Engineer: How does a binder cover exposed hydrophobic side chains while also satisfying the charged and polar groups around them? That is the problem at this largely helical site on SufE, an Fe-S metabolism protein from Eggerthellaceae.

The target is: MGNVQKSIAELQDKIVDDFLAIGDPLSQYEYLLEFAASLPKLDAQNKIDENLVEGCQSRVWLILECKNDRLSLTADSDTLIVRGILNLLIEILDGQSCSEVAAADLYFLREANLMMTFNEARRKGIGSAIASIKAYAASQTNLG

The starting 66-residue minibinder is: RRRFLRVRRVLRRFRAYIERYRRRNGSRLSERKTDVAVRLLIRRLNQDGVNPDSALPSVQRRLERQ

Computed backbone of the complex, before any changes:
Amino acid sequence: MGNVQKSIAELQDKIVDDFLAIGDPLSQYEYLLEFAASLPKLDAQNKIDENLVEGCQSRVWLILECKNDRLSLTADSDTLIVRGILNLLIEILDGQSCSEVAAADLYFLREANLMMTFNEARRKGIGSAIASIKAYAASQTNLG
Amino acid sequence: RRRFLRVRRVLRRFRAYIERYRRRNGSRLSERKTDVAVRLLIRRLNQDGVNPDSALPSVQRRLERQ
């Protein structure tokens, strides 16, 4: 076994360490914007209502797949800063075990202090996106 | 259509403004005042439907008035 696969916790800790090492809010915001800019745009054929997350003020599209207990996560949003959060979620969750995703606590949002600049509606919308991802992952591991 | 580029331009202009402000006013620009201005700028840049270019002048006016 020569491959080392980083866990959801290790990936979150790396992100928290990177944001905390930056220190100042303006530079942290600029760093988050780089994630927003680097998120690939979803093809127009996938920007359909069936892929929309309910309860988001912004439009958030999620495409989720679970094959052989591995999550495939792609996403987009019409809101720049939300794209940044979505790209961080992809960095943490894409390719991870669906059972581990279902059980994960995504504490990086709290510990990297990423939610302080969002209003309540935006925070709730991000929460809804996370809940949708986890619910999908759970449905793939505990099909009754 | 590239909101990211507009936001990045505004951030560069804000940093340049802070540098000029400090040269003129020295220690009068406290770390606390800078933090307030930064948070205000970020909130305005994140407002839906707002042209990012409009965020900087209002923050500058806040700093100039004390």
């Amino acid at each position: 076994m020569g491959n080392v696969q980083k866990s959801i916790a290790e990936l979150q800790d790396k992100i928290v360490d990177d944001f905390l090492a930056i220190g100042d809010p303006l530079s942290q915001y600029e760093y988050l914007l780089e994630f927003a800019a680097s998120l690939p745009k979803l093809d127009a054929q996938n920007k359909i209502d069936e892929n929309l997350v309910e309860g988001c003020q912004s439009r958030v599209w999620l495409i989720l797949e679970c094959k052989n207990d591995r999550l495939s996560l792609t996403a987009d949003s019409d809101t720049l800063i939300v794209r940044g959060i979505l790209n961080l979620l992809i960095e943490i969750l894409d390719g991870q075990s669906c059972s581990e995703v279902a059980a994960a606590d995504l504490y990086f949002l709290r510990e990297a202090n990423l939610m302080m600049t969002f209003n309540e509606a935006r925070r709730k919308g991000i929460g809804s996106a996370i809940a949708s991802i986890k619910a999908y992952a759970a449905s793939q591991t505990n099909l009754g | 259509r590239r909101r990211f580029l507009r936001v990045r331009r505004v951030l560069r202009r804000f940093r340049a403004y802070i540098e000029r402000y400090r040269r003129r006013n020295g220690s009068r620009l406290s770390e606390r005042k800078t933090d307030v201005a930064v948070r205000l700028l970020i909130r305005r840049l994140n407002q839906d439907g707002v042209n990012p270019d409009s965020a900087l002048p209002s923050v500058q006016r806040r700093l100039e008035r004390q």

Analyst: All structures and binding effects here are predicted rather than measured. The site mixes the target's P25, L26, Y29, L33 and L80 with its charged D24, E30 and R122. Each variant makes replacements in the best binder so far, the reference, and is compared with it.

Engineer: What do R15K, I42V and D48Y do?

Analyst: Binder R15, in helix 1, touches target L26, hydrogen-bonds to S27 and pairs with E30. Binder I42, in helix 2, meets target Y29 and T117, while loop residue D48 forms a salt bridge with target R122. The modelled interface deteriorates sharply, leaving no reliable pose. Lost charge pairing and reduced packing may both contribute.

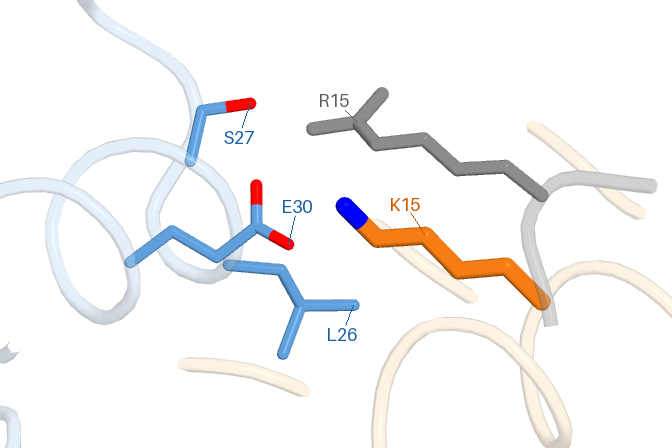
R15K beside target L26, S27 and E30, with the old side chain gray, the new one orange and target residues blue. Here and below, any dashes link polar atoms that lie close in one sampled model; only those that persist from model to model count as bonds in the text.

Engineer: And V7L, R39W and D48F?

Analyst: Binder V7 grazes target Y29, L33 and L80, R39 grazes target P25 and M116, and D48 pairs with target R122. The modelled interaction gets much weaker, with no dependable placement. An aromatic ring again displaces the aspartate's charge, a possible cause that is not isolated.

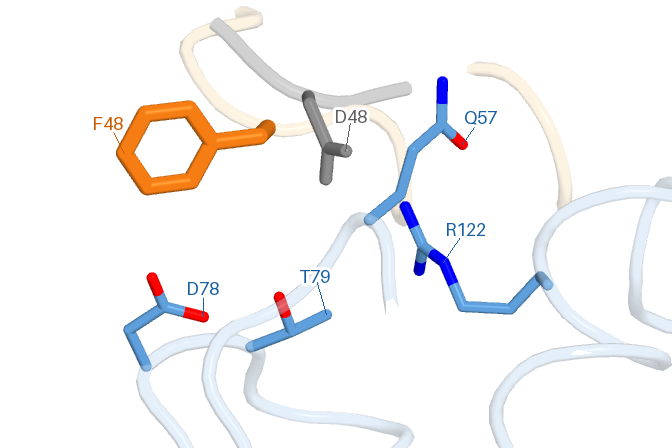
D48F near target Q57, D78, T79 and R122.

Engineer: What about F4A, V7L and L45Q?

Analyst: Binder F4 rests against target L33, A37 and L80, with V7 nearby, and L45 lies against target Y29. The combination is predicted to be very harmful. No clear pose emerges, perhaps because both helices lose hydrophobic surface.

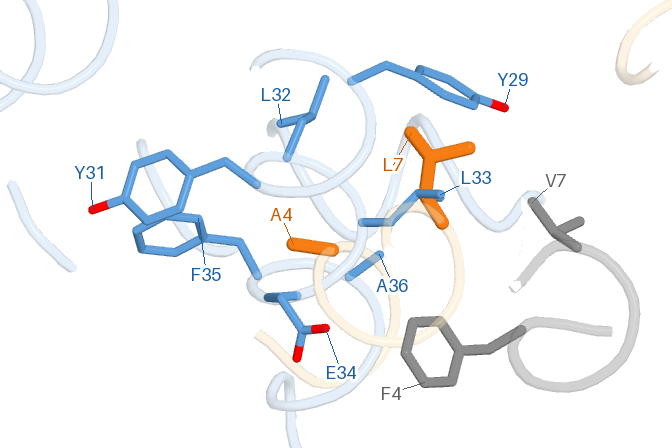
F4A and V7L overlaid on the reference pose, near target Y29 and L33.

Engineer: How do R8L, I42L and N46S fare?

Analyst: Binder R8 has no steady contact, I42 meets target Y29 and T117, and N46 hydrogen-bonds to target Y29 and touches I81. The modelled interface improves, and this becomes the reference. Binder L8 now meets target E30, and L42 adds target P25 and L26. Binder S46 keeps the hydrogen bond, touches target F118 and makes a backbone hydrogen bond with target R122. Elsewhere, binder R15 pairs with target D24. Leucine's shape and serine's smaller size may let the helix sit better, though the credit is shared.

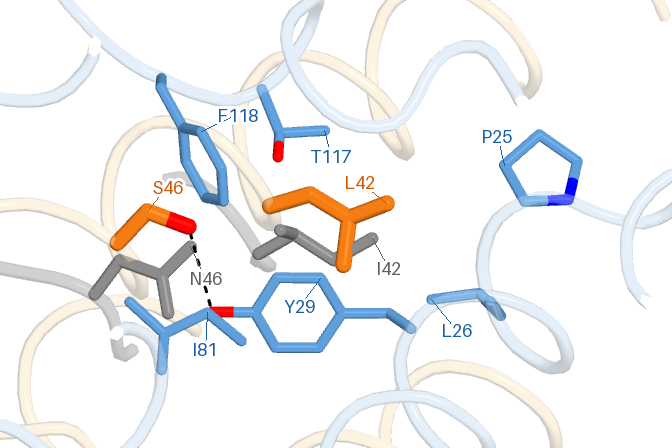
N46S and I42L among target P25, L26, Y29, I81, T117 and F118.

Engineer: What follows from F14M, R15H and L45K?

Analyst: Binder F14 and R15 cover target L26, R15 also engages target D24 and S27, and L45 brushes target Y29. The modelled interaction gets far weaker and the pose is uncertain. Histidine, shorter and mostly neutral, probably cannot maintain arginine's salt bridge, although the other replacements may matter too.

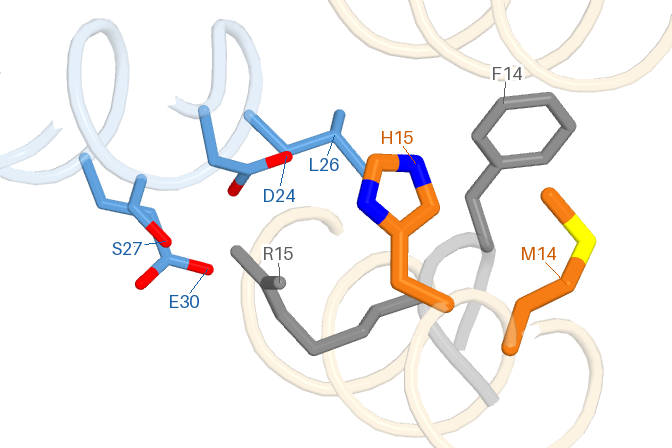
R15H and F14M overlaid on the reference pose, beside target D24, L26, S27 and E30.

Engineer: And L8F, L42K and L45I?

Analyst: Binder L8 touches target E30, L42 nestles among target P25, L26, Y29 and T117, and L45 skims that tyrosine. The modelled interface deteriorates greatly, with no trustworthy pose. Burying lysine's charge in a largely nonpolar patch is a plausible cost.

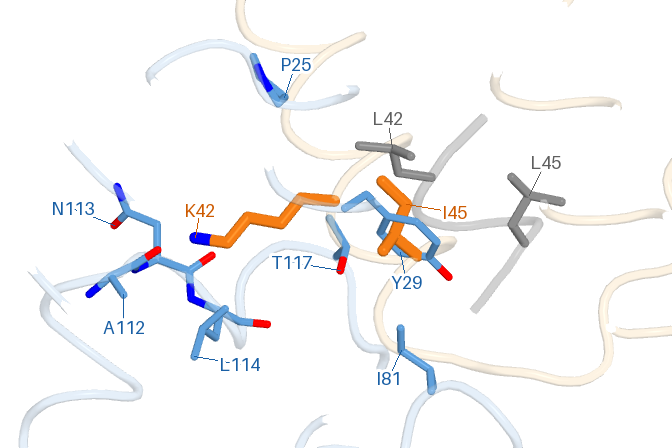
L42K and L45I overlaid on the reference pose, near target P25, Y29, I81 and T117.

Engineer: Suppose L42K comes with F4L and L8A?

Analyst: Besides the contacts of binder L42, this involves those of F4 with target L33, A37 and L80, and of L8 with target E30. It is predicted to be severely harmful, and no placement is convincing. The recurring lysine is suspect, but smaller side chains in helix 1 could contribute.

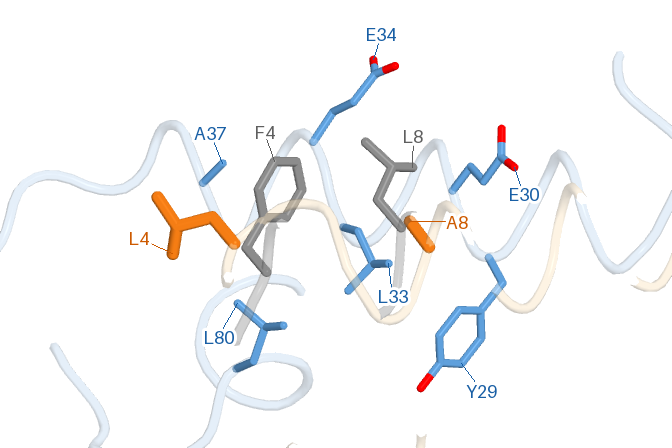
F4L and L8A overlaid on the reference pose, near target E30, L33, A37 and L80.

Engineer: What about R1F, F14D and D48E?

Analyst: Binder R1 has no stable partner, F14 covers target L26, and D48 pairs with target R122. The modelled interaction gets much weaker, leaving the pose unresolved. Glutamate preserves the loop's charge, so a carboxylate facing the target's leucine seems the likelier problem.

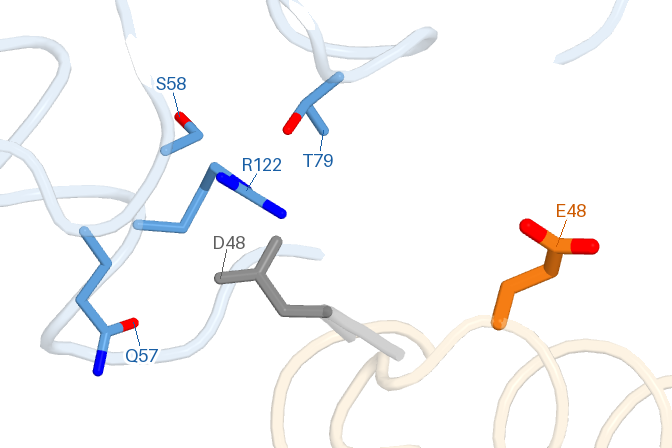
D48E overlaid on the reference pose, near target Q57, S58, T79 and R122.

Engineer: What does F4R do alone?

Analyst: The old ring lies against target L33, A37 and L80. Replacing it in this reference is predicted to be very harmful. It adds positive charge to an arginine-rich stretch, but without a reliable pose, contacts cannot establish the cause.

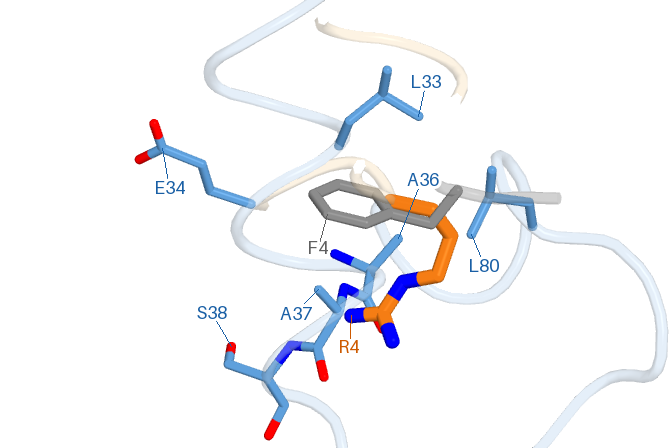
F4R overlaid on the reference pose, beside target L33, E34, A37 and L80.

Engineer: And V7I, L11I and Q47D?

Analyst: Binder V7 meets target L33, L11 meets target Y29 and E30, and Q47 only brushes target N119 and R122. The modelled interaction gets stronger, so all three carry forward. Binder I7 keeps its partner, I11 adds target L26, and D47 has no steady contact. Binder L45 also settles against target Y29, and D48 against target T79. The isoleucines may fit this hydrophobic surface more closely, though neither is tested alone.

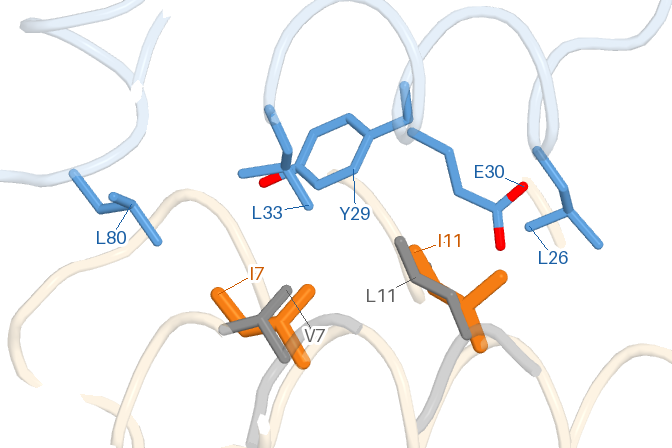
L11I and V7I facing target L26, Y29, E30, L33 and L80.

Engineer: How about I7M, S46E and D48S?

Analyst: Binder I7 touches target L33, S46 hydrogen-bonds with target Y29, T117 and R122, and D48 with target T79. The modelled interface deteriorates severely and has no settled pose. Glutamate may be too large for the serine's closely surrounded position.

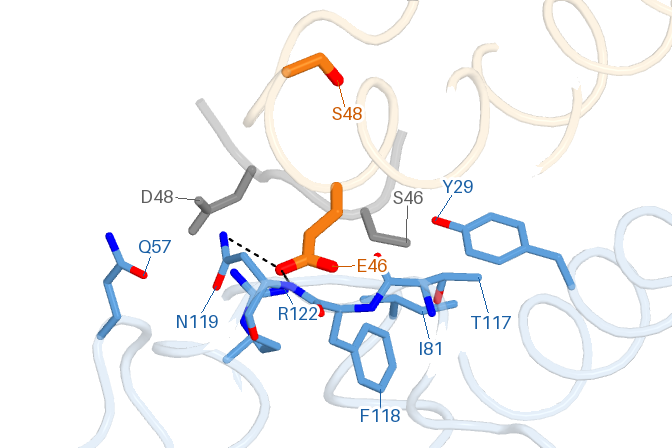
S46E and D48S near target Y29, T117, F118 and R122.

Engineer: What happens with V38P, L42H and R43H?

Analyst: All sit in helix 2. Binder V38 touches target L26, L42 fills the patch around target Y29, and R43 meets target T117 and the backbone of F118. The set is predicted to be highly harmful, with no credible placement. Proline may disrupt the helix, while histidine brings polarity into the hydrophobic contact.

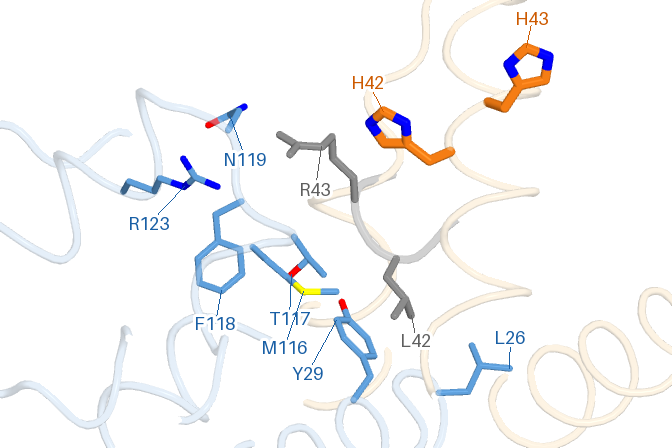
L42H and R43H overlaid on the reference pose, near target L26, Y29, T117 and F118.

Engineer: And T34I by itself?

Analyst: Binder T34, in helix 2, has no lasting target contact. The replacement is predicted to be helpful and joins the reference. Isoleucine makes no steady contact either, and binder D48 loses its hydrogen bond to target T79, so contacts do not explain the gain. Isoleucine's greater helix propensity might.

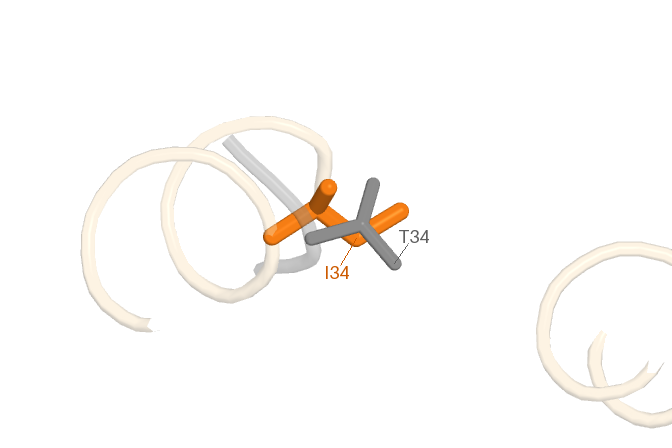
T34I, with no target residue close enough to draw.

Engineer: What do R3Y, R43V and L45F give?

Analyst: Binder R3 grazes target L80, R43 meets target T117 near the like-charged R123, and L45 lies on target Y29. The modelled interaction gets far weaker. Binder Y3 packs against target L80 and F45 against target Y29, while V43 makes only glancing contact. The binder's loop gains polar links to target N119 and R122, but its S46 loses both hydrogen bonds to target Y29. The bulkier phenylalanine may disturb that neighboring serine.

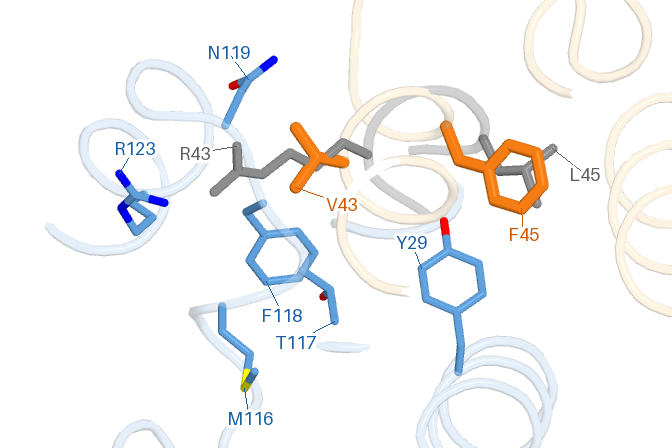
R43V and L45F near target Y29, M116, T117 and R123.

Engineer: And R3K, I11L and L42I?

Analyst: Binder R3 skims target L80, I11 meets target L26 and E30, and L42 contacts target P25, L26, Y29 and T117. The modelled interface deteriorates sharply. All those contacts persist, and binder L11 adds target Y29, so the partners do not explain it. Two replacements restore starting residues, suggesting that side-chain branching matters.

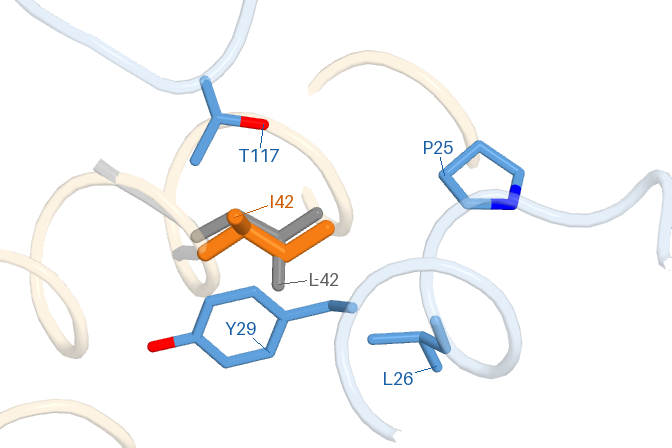
L42I against target P25, L26, Y29 and T117.

Engineer: What about R1S, F4R and R43Q?

Analyst: Binder R1 has no regular partner, F4 touches target L33 and A37, and R43 meets target T117 close to R123. The modelled interface improves, making this the reference. Binder S1 brushes target L80, while R4 and Q43 preserve the packing, and the like-charge encounter with target R123 disappears. Since F4R alone is predicted to be very harmful in an earlier reference, context matters. Removing two other arginines may offset its charge, or the intervening replacements may accommodate it.

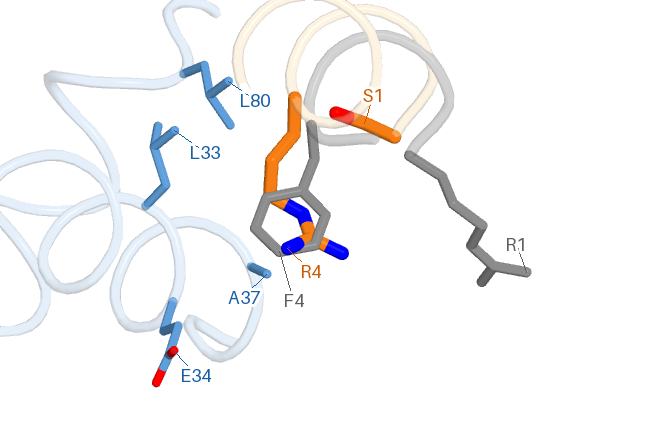
F4R and R1S near target L33, E34, A37 and L80.

Engineer: How do A37G, L41F and V59Q fare?

Analyst: Binder A37 and L41 in helix 2, and V59 in helix 3, have no steady target contacts. The modelled interaction gets weaker, so the reference stays. Binder F41 reaches target L26, but binder I11 loses that partner and L42 loses target T117. The ring may displace existing packing, and glycine may loosen the helix.

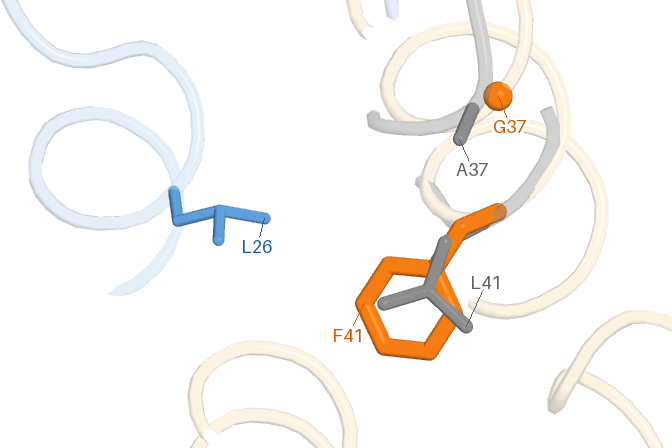
L41F and A37G near target L26.

Engineer: Which design is best overall?

Analyst: The one carrying R1S, F4R, V7I, R8L, L11I, T34I, I42L, R43Q, N46S and Q47D. Its modelled interaction is much stronger than the starting design's, with a confidently predicted interface.

Its sequence is: SRRRLRILRVIRRFRAYIERYRRRNGSRLSERKIDVAVRLLLQRLSDDGVNPDSALPSVQRRLERQ

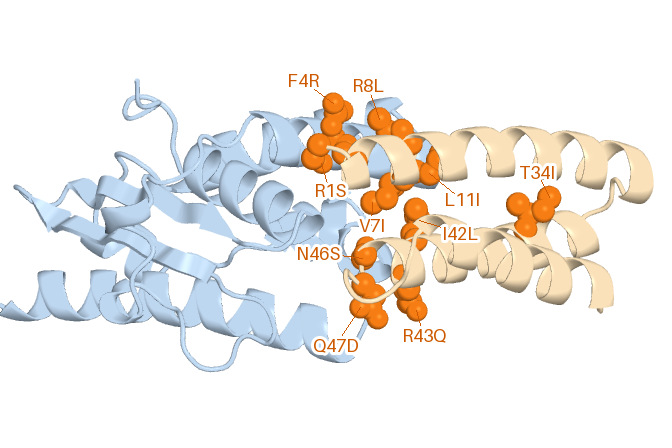
The final complex, with the target pale blue, the binder pale orange and side chains that differ from the start as orange spheres.

Engineer: So what does this target want from a binder?

Analyst: The predictions favor closely fitted hydrophobic side chains over target P25, L26, Y29 and L33, supplied by binder I7, I11, F14, V38, L42 and L45. Shape appears to count, with isoleucine favored at 11 and leucine at 42. Around them, the favored binder has R15 pairing with target D24 and E30, a small S46 hydrogen-bonding to target Y29, neutral Q43 against target T117, and D48 beside target T79. Isoleucine at binder position 34 is predicted to help without steady contact, while arginine at 4 depends on context.

The predictions disfavor variants with charge at binder positions 14 or 42, polar or aromatic residues at 45, glutamate at 46, or proline or glycine in helix 2. Most of these replacements come in groups, so the preferences at individual positions remain inferences.